# Tuning a minibinder against 4-carboxymuconolactone decarboxylase

Target, 4-carboxymuconolactone decarboxylase from Pseudomonadota (possibly a single domain): MNEELYKKGQALRRRILGDKYVDAAAKNTSEFNRPFQELIAEYVWGTLWSRPGLDHRTRALINLGMLTAMGRTEEVKIYLRAAANVGVTPEDVREVFMQAAVYCGIPAALDSFRVAEAAFAEKEGAA

Starting minibinder, 83 residues: GDEEREALAEAQAEEVDRSMSAWNDDQDNPDIALNVIKADAEAGEYEAALRFYDAVREYQGKDFFADNPEAQEVVAELRRLLQ

Computed backbone of the complex, before any changes:
């Protein structure tokens, strides 16, 4: 484990995904999965998301598309939770899933639309 | 000099992180959201500040900043700077 890279990655992860999410991941860390959690912090956040070539908004939009294509709805939810933090609006999300429908398939996009509608209704509350 | 610019940039980045952490802990508070906008603006990230403002209003409600006249002033200045 590269401790400096780990700390850098966890800081960015908290900035984008929020402390509650990262704290929950820490609580779910075990001796079995700890090397995997370290890889996530170092490789995903400390390395990839720290590269200056794309801004964080753009990386989030790309992830929403790729995760939709893979049918990874639980991971789509992660980036929907983080959307405001990186300046991604519901209109942006709609456009990504519309594009995914054309290039990756209607069923995958439908799953992501359903997840996003549930997430947006929860944030708006009863008002 | 270069050392002073790096120190300023690092301090600005730390303030963005601190303000975003506070926002993530309390996403119902427009004053905390405004601190993120101001931190981004001080770091020279004008477009990111405006995108955050717009996104927050889309998720929390169009009137989220209605009772915060400072937010309106900050956003107006950011739009002027980006012209």

The site is mostly helical. Binder helix 1 lies against the target's R14, R15, G18, D19 and N85. Binder helix 3 covers a largely nonpolar patch including the target's A83, A84, P90, F120 and G87–T89 loop, with the target's R57 nearby.

All structures and outcomes here are computed, and none is confirmed by experiment. Each variant is made from, and compared with, the working design, meaning the best so far. Mutations always refer to the binder.

## Y59W

Is Y59W a neutral change as far as binding goes?

Prediction: No, it is beneficial. In helix 3, tyrosine packs against the target's A83, A84, V88, T89, P90, F120 and K123 and hydrogen-bonds to the V88 backbone. Tryptophan keeps that bond and most of the packing, trading packing on V88 and K123 for V93. Its larger ring probably fills this hydrophobic hollow better. Y59W joins the working design.

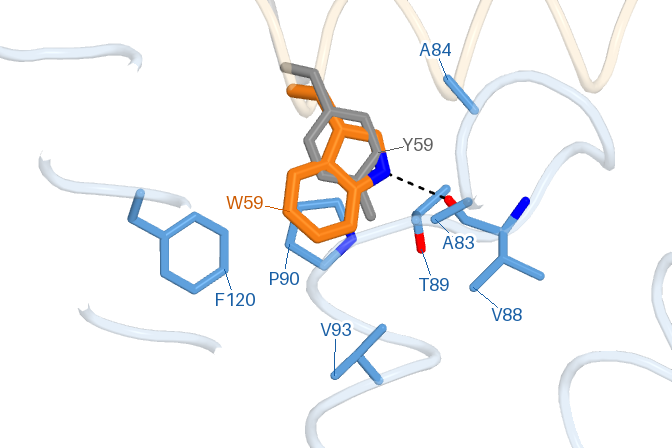
Y59W beside the target's A83, A84, V88, P90, V93 and F120, with the old side chain gray, the new one orange and target residues blue. Dashes in these pictures mark polar contacts in a single prediction; a bond that most other predictions lack is treated as absent in the text.

## V16W

Is V16W bad news for binding?

Prediction: Yes, binding suffers. Both side chains rest on the target's R15 from helix 1, so the added bulk finds no new partner. R15 also swaps its salt bridge with binder D40 for one with binder D17, a rearrangement that may be costly. V16 stays.

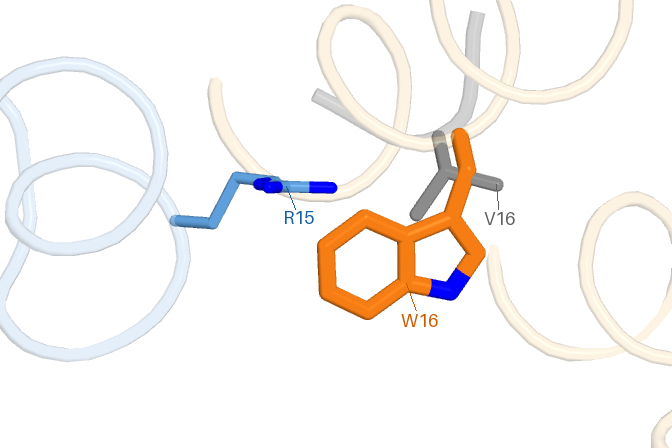
V16W beside the target's R15.

## F52I

In short, what is the expected effect of F52I on binding?

Prediction: It should diminish binding sharply. Phenylalanine in helix 3 packs against the target's A84 and N85, whereas with isoleucine the complex cannot be placed reliably. A shorter, branched side chain probably cannot replace the ring's broad face. F52 stays.

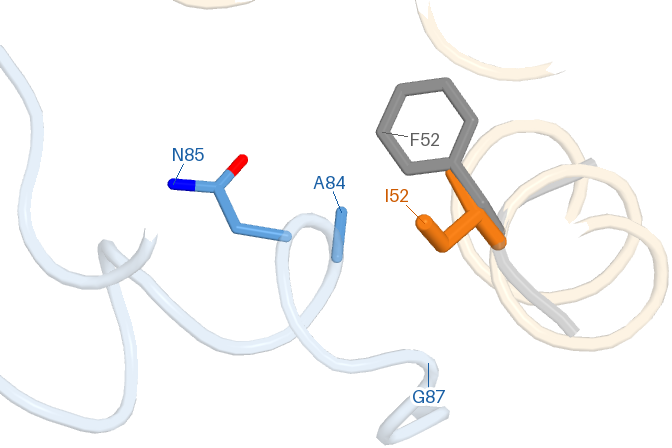
F52I with the target's A84, N85 and G87.

## M20R/D25N/R51L/E58R

Does the M20R/D25N/R51L/E58R variant lose affinity for the target?

Prediction: Yes, affinity is lost. Much of the chemistry looks attractive: D25N removes a like charge near the target's D19, R51L does the same at the target's R57, and E58R adds a salt bridge to the target's E91. However, M20R gives up packing on the target's R15 and N85 for a hydrogen bond to the N85 backbone. That lost packing may outweigh the better electrostatics, but no mutation is isolated, and none is kept.

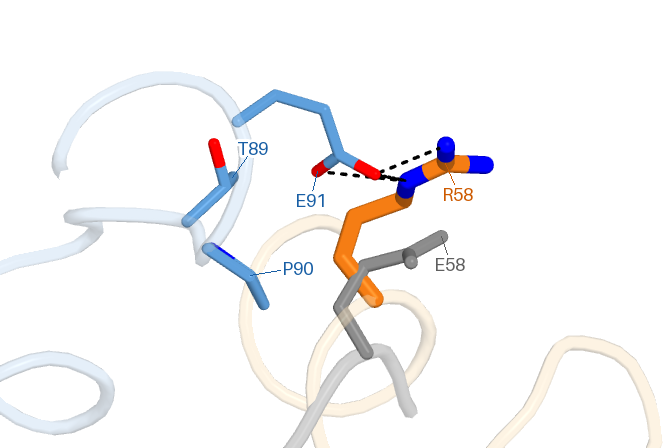
E58R with the target's T89, P90 and E91.

## A55G

Does A55G strengthen the binder's hold on the target?

Prediction: No, binding gets much weaker. Alanine's methyl group sits against the target's A84 and G87, and without it no dependable binding arrangement emerges. Glycine may both leave a gap and loosen helix 3. A55 stays.

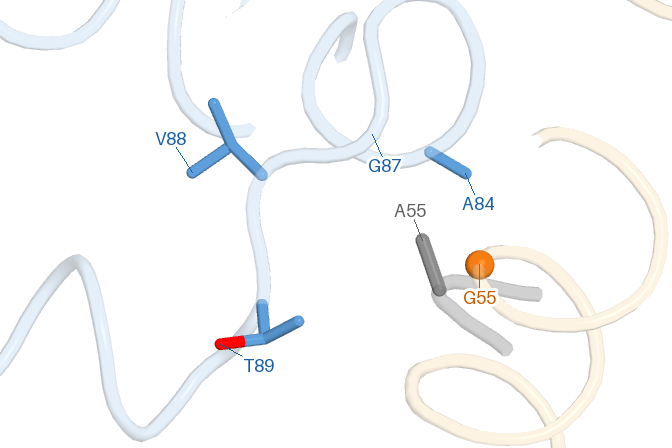
A55G with the target's A84, G87, V88 and T89.

## M20R/N24D/R51K/W59F

Does M20R/N24D/R51K/W59F leave the target bound more firmly than the working design does?

Prediction: No, far less firmly. Binder F59 cannot hydrogen-bond to the target's V88 backbone and no longer reaches V93. Binder D24 trades a hydrogen bond to the target's N85 for bonds to its D19 and K20 backbone, while binder R20 packs on the target's R15 and bonds to the N85 backbone. Binder K51 still faces the target's R57 with a like charge, and binder W23 loses its bond to N85. The smaller ring at 59 is a plausible cause, though untested alone. The set is dropped.

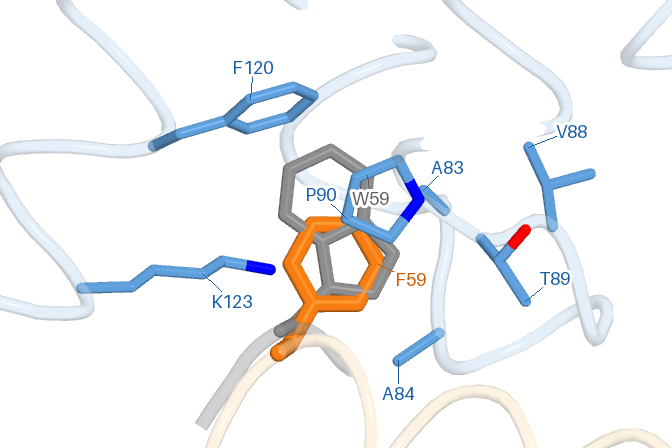
W59F with the target's A83, A84, V88, P90, F120 and K123.

## N24G

Is N24G neutral for binding?

Prediction: No, it is strongly detrimental. Asparagine in helix 1 packs on the target's G18 and hydrogen-bonds to its N85. Glycine has no side chain for either job and favors helices poorly, which may explain why the complex becomes uncertain. N24 stays.

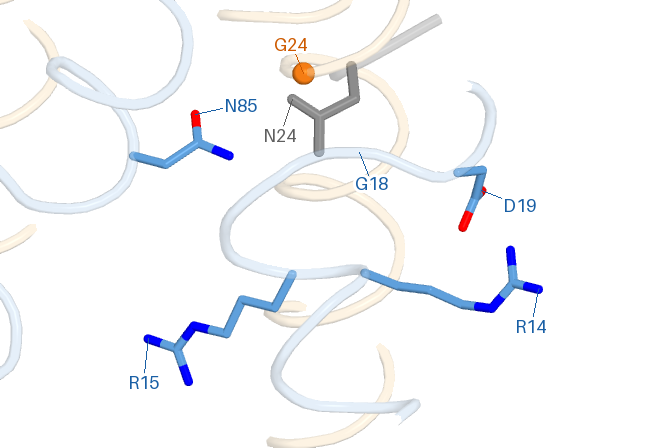
N24G with the target's R14, R15, G18, D19 and N85.

## M20Y

Does M20Y spell trouble for binding?

Prediction: No, binding rises. Tyrosine in helix 1 touches the same target residues as methionine, R15 and N85, so the partners alone do not explain the gain. A flat, rigid ring may lie better against their planar side-chain ends. M20Y joins the working design.

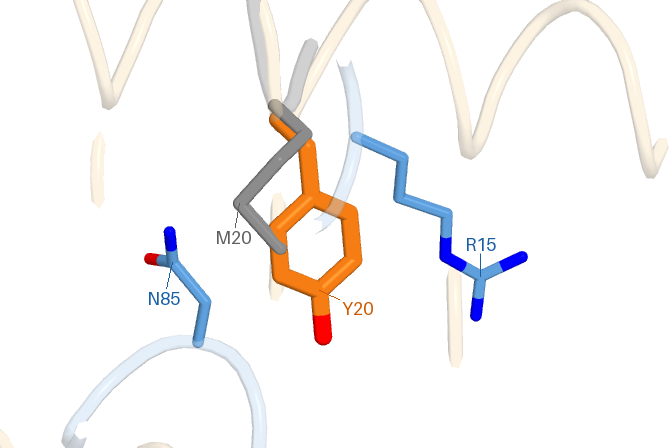
M20Y with the target's R15 and N85.

## S21A/D40E/F52V/E58L

What effect is S21A/D40E/F52V/E58L expected to have on binding?

Prediction: It should diminish binding greatly, leaving no trustworthy model of the complex. S21A removes the hydroxyl that bonds to the target's D19, and F52V removes the ring on its A84 and N85. D40E lengthens an acid near the target's R15, while E58L puts a nonpolar group by its T89 and P90. F52V echoes F52I and is a likely contributor, but the effects cannot be separated. None is kept.

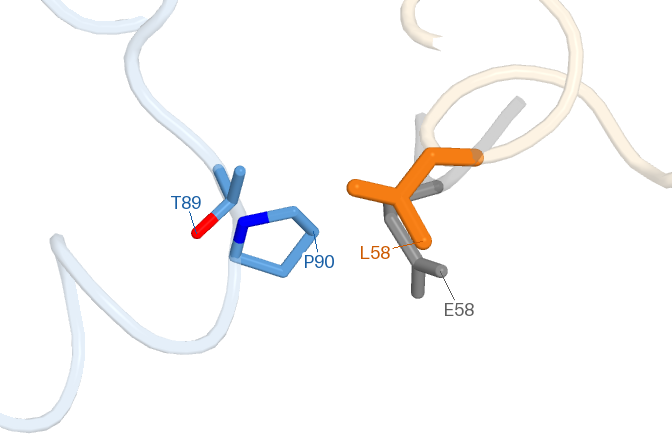
E58L with the target's T89 and P90.

## V16Q/D17N/N24E/E58Q

Does the V16Q/D17N/N24E/E58Q variant lose affinity?

Prediction: No, it gains affinity. Binder N17 gives up a salt bridge to the target's R15 but packs on its A11 and hydrogen-bonds to that backbone. Binder E45 now pairs with R15, which binder Q16 only grazes. Binder Q58 keeps the packing on the target's T89 and P90.

Binder E24 leaves asparagine's bonds to the target's N85 and R14–R15 backbone. It instead lies along the target's G18, D19 and K20, bonding to the D19 and K20 backbone. Backbone NH groups suit a carboxylate, which may offset D19's like charge. Still, aspartate makes similar bonds in an earlier, much poorer variant, so they guarantee nothing. Binder W23 loses its bond to the target's N85, and binder A55 its contact with A84. The credit belongs to the set, and all four mutations are carried forward.

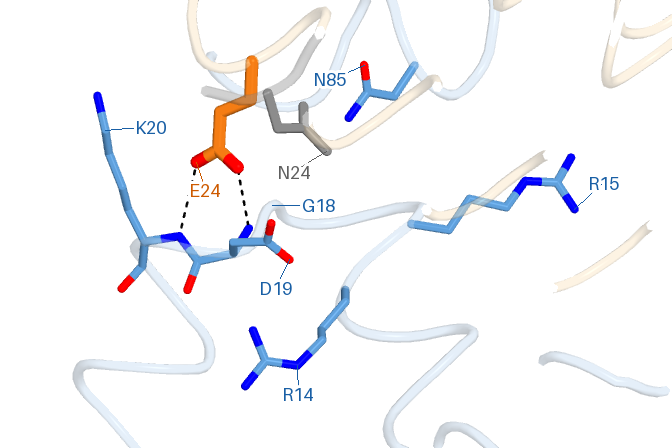
N24E with the target's R14, R15, G18, D19, K20 and N85.

## S21E

Does S21E tighten the binder's grip?

Prediction: No, binding gets much weaker. Serine in helix 1 hydrogen-bonds to the target's D19. Glutamate loses that bond and presses a negative charge against the aspartate, so repulsion is the likely cause. S21 stays.

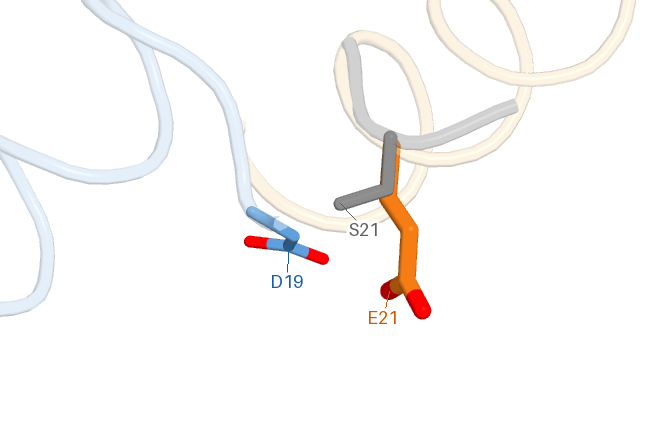
S21E beside the target's D19.

## E24L/D40E/E45Q/R51K

Is the target held more firmly with E24L/D40E/E45Q/R51K?

Prediction: No, far less firmly, and the binder's position becomes unclear. Leucine cannot make glutamate's hydrogen bonds to the target's D19 and K20 backbone. D40E in helix 2 and E45Q in a loop alter the acids paired with the target's R15, lengthening one and neutralizing the other. R51K keeps a positive charge by the target's R57. Lost polar anchoring is a reasonable guess, with no single cause established. The set is dropped.

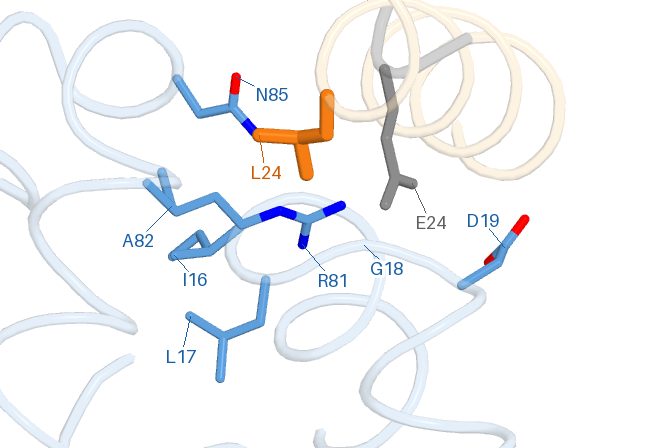
E24L with the target's I16, L17, G18, D19, R81, A82 and N85.

## W23M/Q27F/Q58E/W59K

Does W23M/Q27F/Q58E/W59K leave binding unchanged?

Prediction: No, it is highly detrimental, and no convincing complex forms. Binder W23 only brushes the target, loop residue Q27 has no lasting contact, and Q58E restores the starting residue. W59K is therefore the main suspect, since it replaces a large ring with a charged chain in the hollow by the target's P90, V93 and F120. It is not tested alone, and nothing is kept.

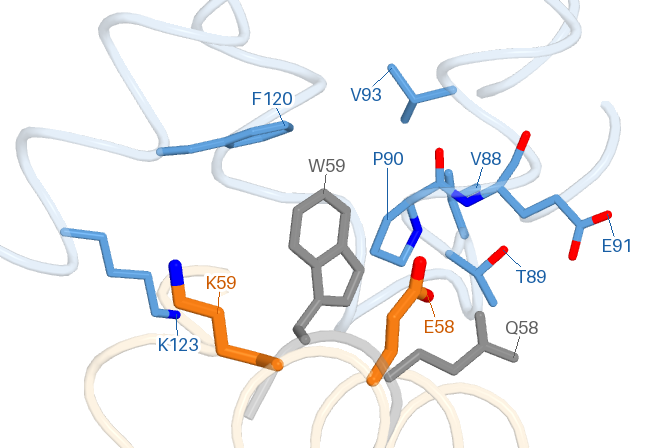
W59K and Q58E laid onto the earlier design's pose, with the target's V88, T89, P90, E91, V93, F120 and K123.

## Y20I

Is Y20I bad for binding?

Prediction: Yes, binding suffers. Isoleucine still touches the target's R15 and N85, but probably covers them less well than the ring. Binder E24 stops packing on the target's D19, and a new salt bridge from binder D25 to the target's K20 does not make up the difference. Tyrosine stays.

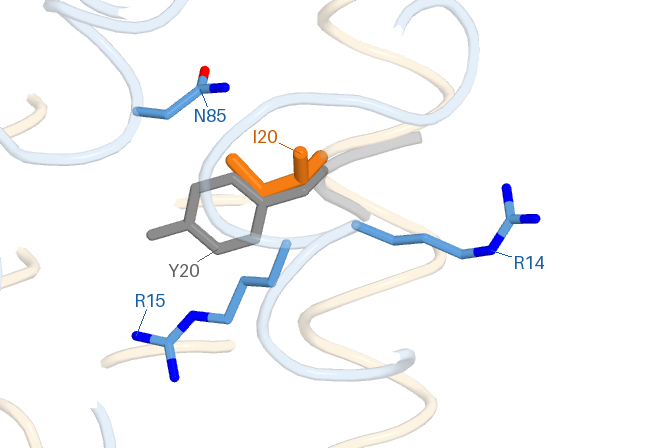
Y20I with the target's R14, R15 and N85.

## Y20W

Briefly, what should Y20W do to binding?

Prediction: It should diminish binding sharply. Tryptophan keeps tyrosine's contact with the target's N85 but loses R15. Binder N17 loses its bond to the target's A11, and binder E24 loses its G18 packing and D19 backbone bond. Contacts gained, from binder D25 to the target's K20 and binder A55 to its A84, do not compensate. The larger ring seems to push helix 1 out of place. Tyrosine stays.

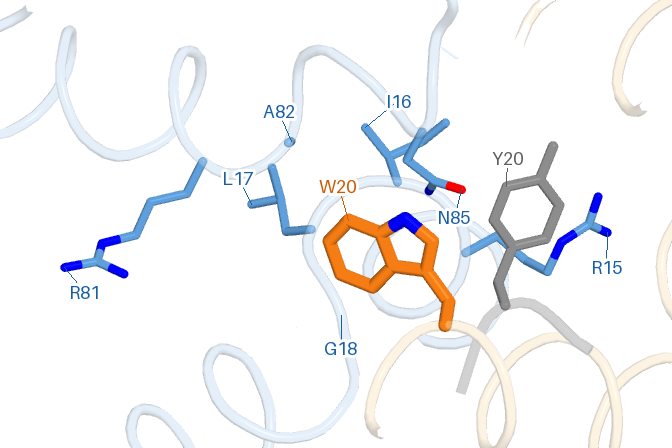
Y20W with the target's R15, I16, L17, G18, R81, A82 and N85.

## N17L/Y20S/E24Y/R51Y

Does the N17L/Y20S/E24Y/R51Y variant lose affinity?

Prediction: Yes, a great deal, and its placement is unreliable. The mutations remove the amide beside the target's A11, the ring on its R15 and N85, and the carboxylate along its D19–K20 backbone. R51Y removes a like charge by the target's R57, but any benefit is probably swamped by the changes to helix 1. None is kept.

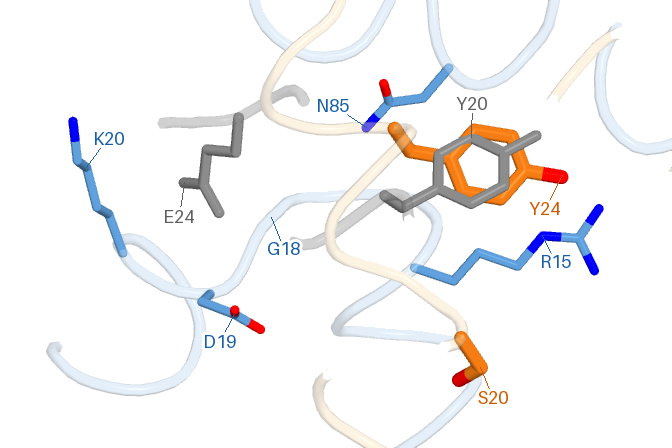
E24Y and Y20S laid onto the earlier design's pose, with the target's R15, G18, D19, K20 and N85.

## The resulting design

The best design carries V16Q/D17N/M20Y/N24E/E58Q/Y59W. It is predicted to bind far better than the start, with a confidently modelled interface.

Final sequence: GDEEREALAEAQAEEQNRSYSAWEDDQDNPDIALNVIKADAEAGEYEAALRFYDAVRQWQGKDFFADNPEAQEVVAELRRLLQ

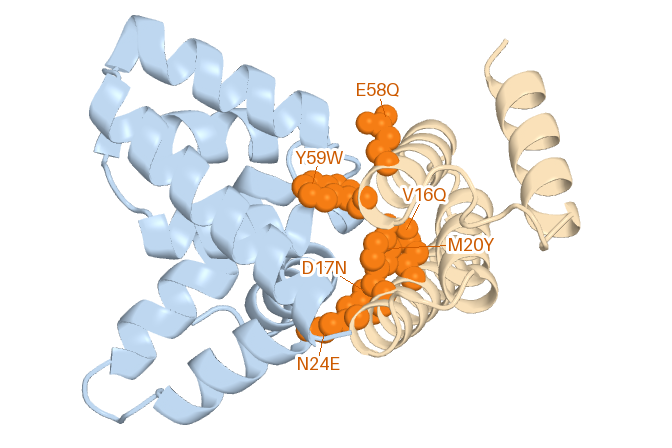
The final complex, with the target pale blue, the binder pale orange and the side chains that differ from the start as orange spheres.

## What this target wants

On binder helix 3, the predictions favor tryptophan at 59, filling the hollow by the target's P90, V93 and F120 and bonding to its V88 backbone. They also favor phenylalanine at 52 against the target's A84 and N85, and alanine at 55 against its G87.

On helix 1, they favor tyrosine at 20 over methionine, isoleucine or tryptophan, and a small hydrogen-bond donor, serine, at 21. Position 24 appears to need a polar side chain able to reach the target's backbone. Binder E24, N17, Q16 and Q58 are supported only as a group. The target's R15 ends up paired with binder D40 and E45, though neither is tested alone.

The predictions argue against glycine at 24 or 55, a branched aliphatic residue at 52, tryptophan at 16 or 20, and an acid at 21 facing the target's D19. They also caution against giving up close packing merely to improve charge pairing.